The starting design is a nanobody modelled against a RadC-like JAB domain-containing protein from Sphingobacterium.

Target: MSHFVHTFSISSTVLTKKKEVLDYLNLRVPGILFTAIYLDDHLTYLFVKTKGRVSDLILLLLVQKGIVTQLLNSDVSNGNVDIPIIV

Starting binder: EVQLVESGGGLVQPGGSLRLSCAASGGTFTSNLMGWFRQAPGKEREFVAAIVLSTGDTAYADSVKGRFTISADNSKNTAYLQMNSLKPEDTAVYYCAKYRIRVGWDWGQGTLVTVSS

The predicted pose of the binder on its target:
Amino acid sequence: MSHFVHTFSISSTVLTKKKEVLDYLNLRVPGILFTAIYLDDHLTYLFVKTKGRVSDLILLLLVQKGIVTQLLNSDVSNGNVDIPIIV
Amino acid sequence: EVQLVESGGGLVQPGGSLRLSCAASGGTFTSNLMGWFRQAPGKEREFVAAIVLSTGDTAYADSVKGRFTISADNSKNTAYLQMNSLKPEDTAVYYCAKYRIRVGWDWGQGTLVTVSS
Repeated sequence: MSHFVHTFSISSTVLTKKKEVLDYLNLRVPGILFTAIYLDDHLTYLFVKTKGRVSDLILLLLVQKGIVTQLLNSDVSNGNVDIPIIV
Repeated sequence: EVQLVESGGGLVQPGGSLRLSCAASGGTFTSNLMGWFRQAPGKEREFVAAIVLSTGDTAYADSVKGRFTISADNSKNTAYLQMNSLKPEDTAVYYCAKYRIRVGWDWGQGTLVTVSS
């Protein structure tokens, strides 16, 4: 079964409303299997695993919420949890 | 790198309408996400509306919901913003934008919309 992993860099301001943002995405984006926010020093990353090719929709929703974001990668996952590569 | 050609701005009375259009060409790593932001004097640029060209998914800022409609002609790589029931608060420079993966937004030159009696 093929899934997709989408990797975003996002504004650290999301940390004050993390639950609200993740709940919003889960409500609006079909086929979310997994979400995670990781902090690496001064950078904040969002990983979303989905059944479909929905990176543009996720980006649209983040922009609508006023979250400064950049789509870094959107790759196929072959049923394993892939470790996203930040490029 | 993306070239964005905007049109449709101008002066209009409160309650009036304007239609903005923007055609995108060129660039690398472009996504299907296209839209408008606006910037009023002394304020930060703010999101207005965006559309995913390939699917038609749309999103709007709360301040324009119900009054503005974004649409697209994917075959022309063009987005349109129909602005109805305009208010003085909508006065701003409107920037067309198209998203490039791993880069962010490219911006048009901006078009002034003035809503004044």

All structures and effects on binding here are computed predictions, not measurements. Numbering is sequential along each chain, not an antibody scheme, and residues are the binder's unless marked as the target's.

The nanobody covers two surfaces. L33 in CDR1, V52 and A59 in CDR2, framework F47 and W105 in CDR3 lie against the target's helical stretch, D56 to Q64. CDR3 also follows a target strand, where Y99 and R102 hydrogen-bond to the backbone of target L71. Each design is made from the baseline, the best design so far.

Q: L33 rests against target L59 and L60. Does L33→F make a better binder?

A: No, it is predicted to be far poorer. No reliable pose emerges, so contacts cannot explain why.

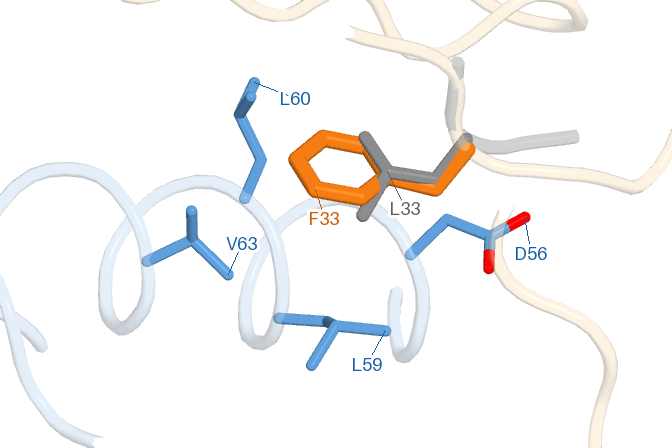
L33→F overlaid on the baseline pose (old side chain gray, new orange) near target L59, L60 and V63 (blue). Dashes in these pictures mark polar contacts in a single prediction; only those that persist from model to model count as bonds in the text.

Q: Y99 touches target L59 and hydrogen-bonds to target L71's backbone. What is the impact of Y99→Q?

A: Predicted binding strength increases, and this becomes the baseline. Q99 keeps both contacts and adds hydrogen bonds to target Q70 and the backbone of target T69. Its flexible amide, both donor and acceptor, probably suits the strand better than a ring. R102 loses a bond to target Q70, while N32, F37 and V52 gain helix contacts.

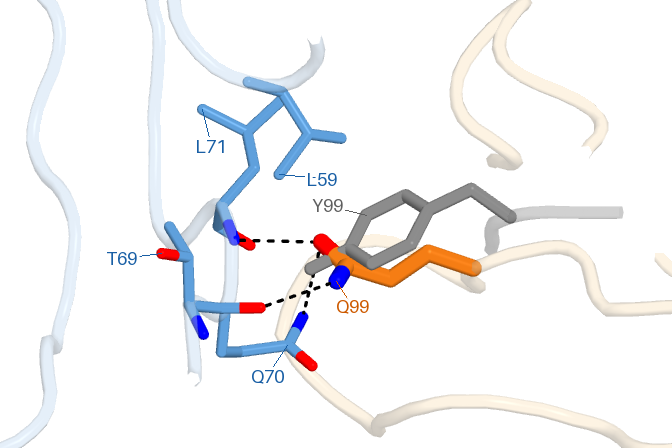
Y99→Q with target L59, T69, Q70 and L71.

Q: L33 meets target L59 and L60, A50 grazes target L60, and V52 meets target D56 and L60. Does L33→N + A50→L + V52→I gain affinity?

A: No, predicted affinity falls sharply, with no dependable pose. A polar amide among leucines may contribute, as may crowding in CDR2.

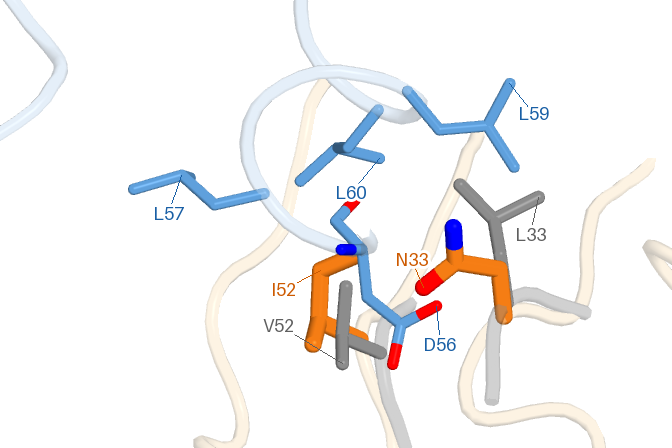
V52→I and L33→N overlaid on the baseline pose near target D56, L57, L59 and L60.

Q: L33 contacts target L59 and L60, D57 skims target L57 and L60, and T58 skims target L60. Does L33→Y + D57→I + T58→I bind more poorly or more strongly?

A: Much more poorly, by prediction. Its placement is uncertain, and no single mutation can be blamed.

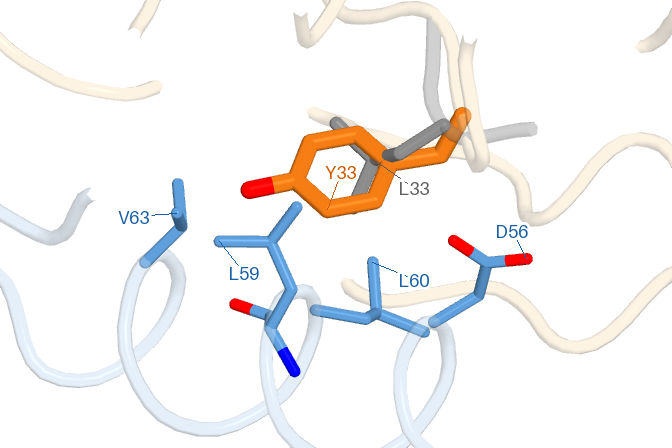
L33→Y overlaid on the baseline pose near target L59, L60 and V63.

Q: V52 touches target D56 and L60, I101 touches target L71, and R102 pairs backbones with target L71 while touching target L72. Will V52→R + I101→M + R102→F engage the target more strongly?

A: No, far weaker binding is expected, without a trustworthy pose. A long, charged arginine may fit badly in valine's place, though that mutation is not isolated.

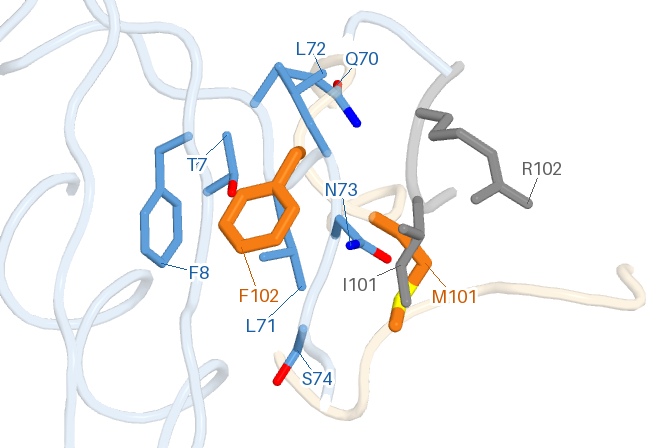
R102→F and I101→M overlaid on the baseline pose near target Q70, L71 and L72.

Q: V52 sits against target D56 and L60. In which direction, if any, does V52→I move binding?

A: Downward: modelled binding deteriorates. I52 keeps both contacts and also reaches target L57. The extra carbon may crowd the helix, so an added contact need not help.

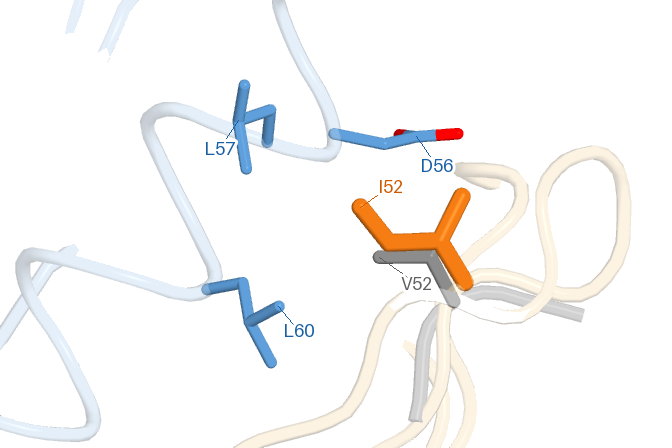
V52→I with target D56, L57 and L60.

Q: L33 lies on target L59 and L60, A50 brushes target L60, and R100's backbone hydrogen-bonds to target Q70. Is L33→P + A50→G + R100→Y a better binder than the baseline?

A: No, it is predicted to be much poorer, with no convincing placement. Proline and glycine both alter backbone flexibility and may disturb the loops.

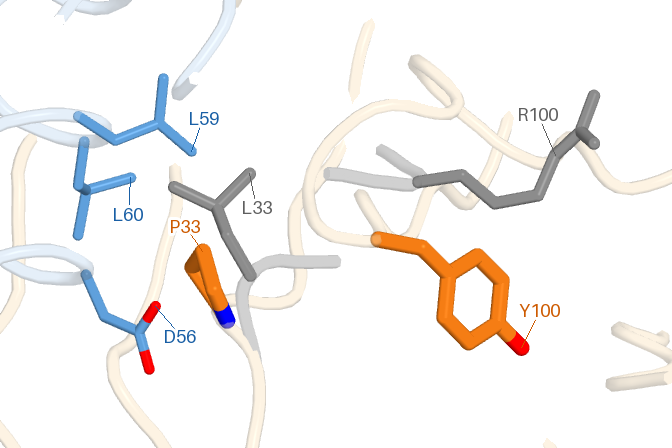
L33→P and R100→Y with target D56, L59 and L60.

Q: S31 grazes target D56 and L59, and L33 meets target L59 and L60. What does S31→T + L33→F do to binding strength?

A: Computed binding strength increases, and both mutations carry forward. T31 settles against target L59, and F33 spans target L59, L60 and V63, although Q99 loses its hydrogen bond to target Q70. The ring plausibly covers this hydrophobic patch more fully. Yet L33→F alone fares badly in the starting design, so its success seems to depend on T31, Q99 or both.

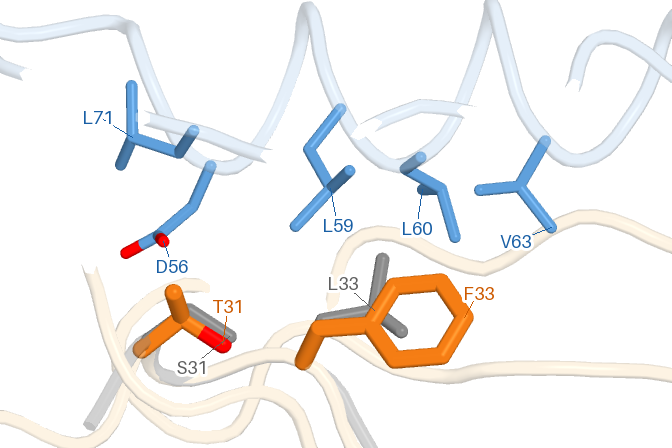
L33→F and S31→T with target D56, L59, L60 and V63.

Q: G104's backbone hydrogen-bonds to target Q70. Is G104→D a gain-of-affinity mutation?

A: No, it greatly reduces predicted affinity. D104 loses that bond and hardly reaches target Q70. The loop may need a backbone shape that glycine adopts most easily.

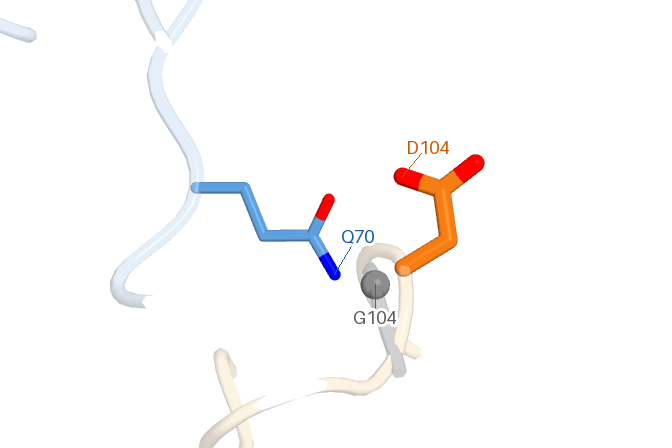
G104→D with target Q70.

Q: S54 skims target D56, T58 skims target L60, and R102 pairs backbones with target L71. Does S54→N + T58→V + R102→N bind more poorly or more strongly?

A: More strongly, by prediction, and all three enter the baseline. N54 and V58 remain peripheral. N102 keeps the backbone pairing and rests against target L72, while Q99 regains its bond to target Q70. A better-seated CDR3 is plausible, but no one mutation can take the credit.

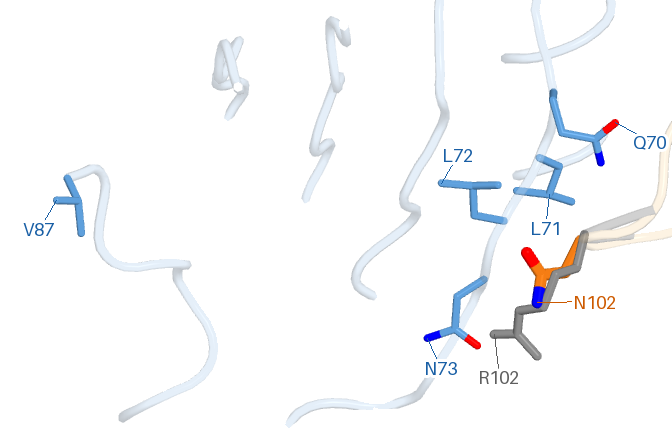
R102→N with target Q70, L71, L72 and N73.

Q: F33 covers target L59, L60 and V63. Will F33→V engage the target more strongly?

A: No, weaker binding is expected. V33 touches target D56 and L59 but gives up target L60 and V63. T31 gains contact with target L71, yet Q99, R100 and G104 lose hydrogen bonds to target Q70. The ring may therefore help position CDR3 as well as cover the helix.

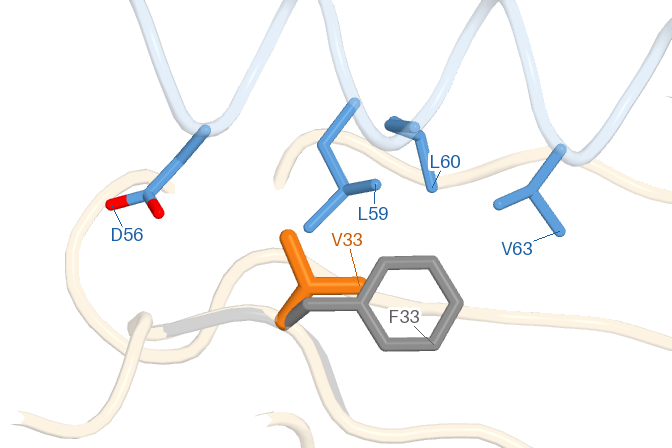
F33→V with target D56, L59, L60 and V63.

Q: F33 spans target L59, L60 and V63, and A59 meets target L60 and Q64. Which way, if any, does F33→Y + A59→Q move binding?

A: Steeply downward in the prediction, leaving no reliable pose. Tyrosine's hydroxyl may be unwelcome on the hydrophobic patch, or glutamine may overfill alanine's space.

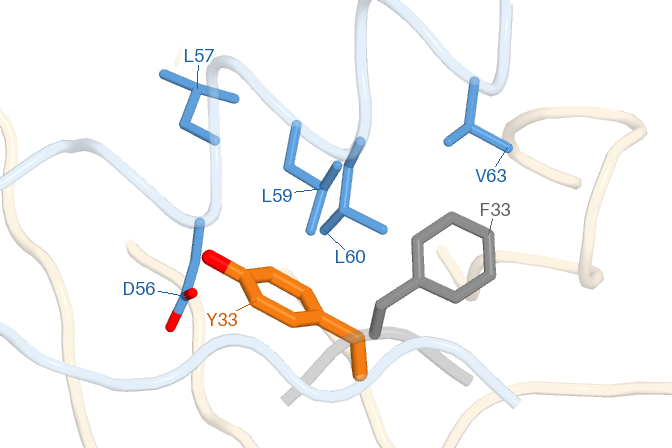
F33→Y with target L59, L60 and V63.

Q: G104's backbone bonds to target Q70, while W105 touches target V63 and hydrogen-bonds to target T69's backbone. Is G104→T + W105→T a better binder?

A: No, it is predicted to be far poorer and cannot be placed with confidence. It sacrifices both glycine's flexibility and a ring bridging helix and strand, and either loss could matter.

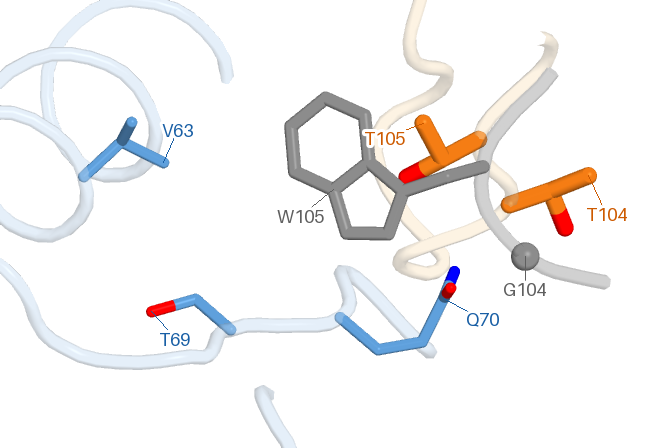
W105→T and G104→T overlaid on the baseline pose near target V63, T69 and Q70.

Q: F33 covers target L59, L60 and V63, I51 grazes target L60, and V103 grazes target Q70. What is the impact of F33→S + I51→F + V103→A?

A: Predicted binding strength drops greatly, and the pose is uncertain. Small, polar serine probably leaves the hydrophobic patch uncovered, though the other mutations may contribute.

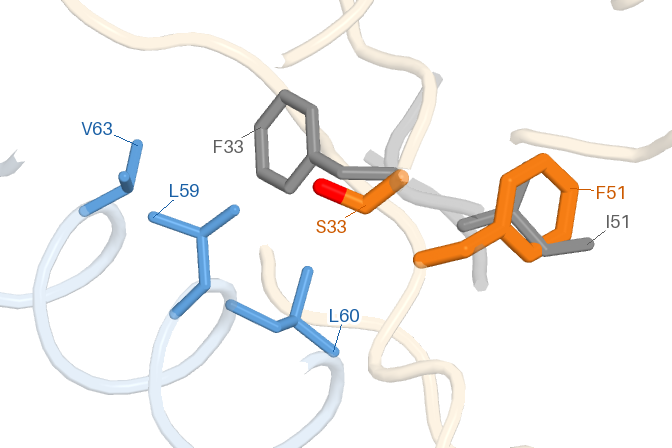
F33→S and I51→F overlaid on the baseline pose near target L59, L60 and V63.

Q: N102 pairs backbones with target L71 and touches target L72, while V103 brushes target Q70. Does N102→R + V103→I gain affinity?

A: No, predicted affinity is about unchanged, and the baseline stays. R102 keeps the pairing and hydrogen-bonds to target L72's backbone, while I103 remains marginal. Backbone pairing needs no particular side chain, which may explain the tolerance.

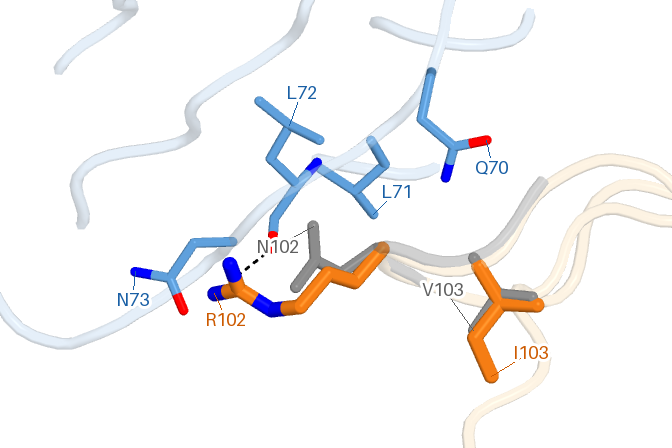
N102→R and V103→I with target Q70, L71 and L72.

Q: I101 rests on target L71, and G104's backbone bonds to target Q70. Does I101→P + G104→R bind more poorly or more strongly?

A: More poorly, by prediction. P101 still touches target L71, but R104 loses the hydrogen bond. This echoes G104→D and suggests that glycine matters, though proline may also play a part.

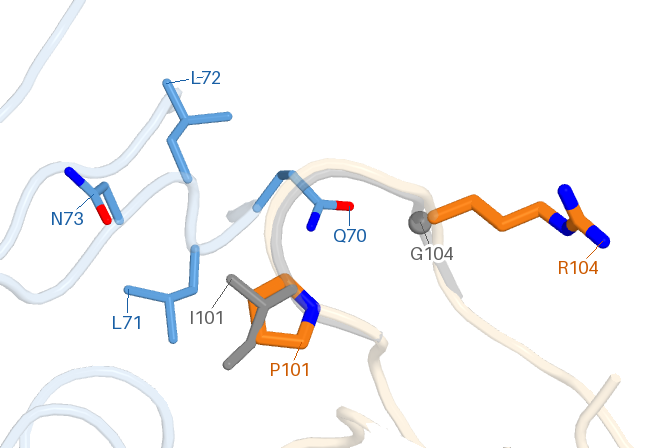
I101→P and G104→R with target Q70, L71 and L72.

Q: F33 lies across target L59, L60 and V63, N54 skims target D56, and D57 touches target L57. Will F33→E + N54→D + D57→S engage the target more strongly?

A: No, much weaker binding is expected, with no dependable pose. The new negative charges may repel target D56, and glutamate is a poor match for leucines.

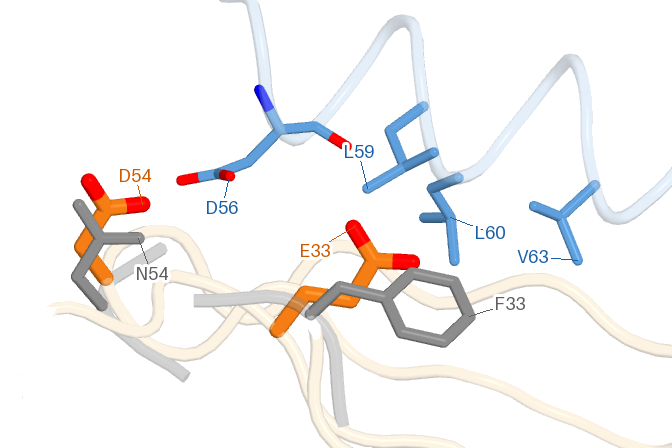
F33→E and N54→D overlaid on the baseline pose near target D56, L59, L60 and V63.

The best design overall carries S31→T + L33→F + S54→N + T58→V + Y99→Q + R102→N. It has a confidently modelled interface and is predicted to bind far better than the start.

Final binder: EVQLVESGGGLVQPGGSLRLSCAASGGTFTTNFMGWFRQAPGKEREFVAAIVLNTGDVAYADSVKGRFTISADNSKNTAYLQMNSLKPEDTAVYYCAKQRINVGWDWGQGTLVTVSS

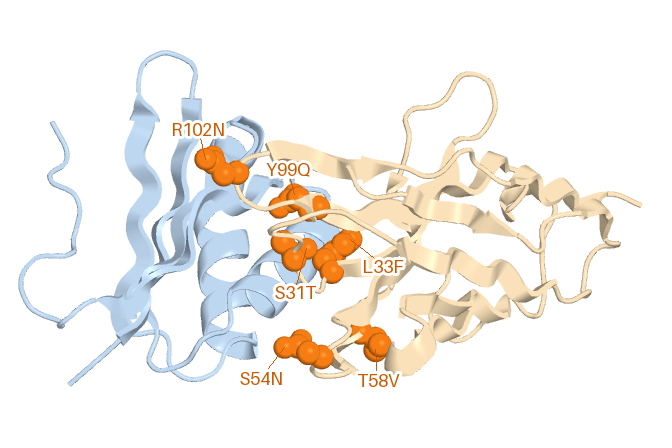
The final complex, with the target pale blue, the binder pale orange and side chains that differ from the start as orange spheres.

The predictions favor hydrophobic cover on the target helix and hydrogen bonds along the target strand. On the helix, they favor F33 over target L59, L60 and V63, in the company of T31 and Q99, and compact valine over isoleucine at 52. F37, F47, A59 and W105 complete that cover, while N32 and Y60 hydrogen-bond to target D56 and Q64, respectively.

On the strand, the clearest single gain is glutamine at 99, whose amide reaches target T69, Q70 and L71. I101 supplies a hydrophobic contact, position 102 pairs its backbone as either asparagine or arginine, and glycine at 104 preserves a backbone bond to target Q70.

The predictions disfavor designs with small, polar or charged residues at 33, extra bulk at 52, or replacement of G104, alone or with W105. Much of that evidence comes from combined mutations, so the firmest cautions are against F33→V, V52→I and G104→D.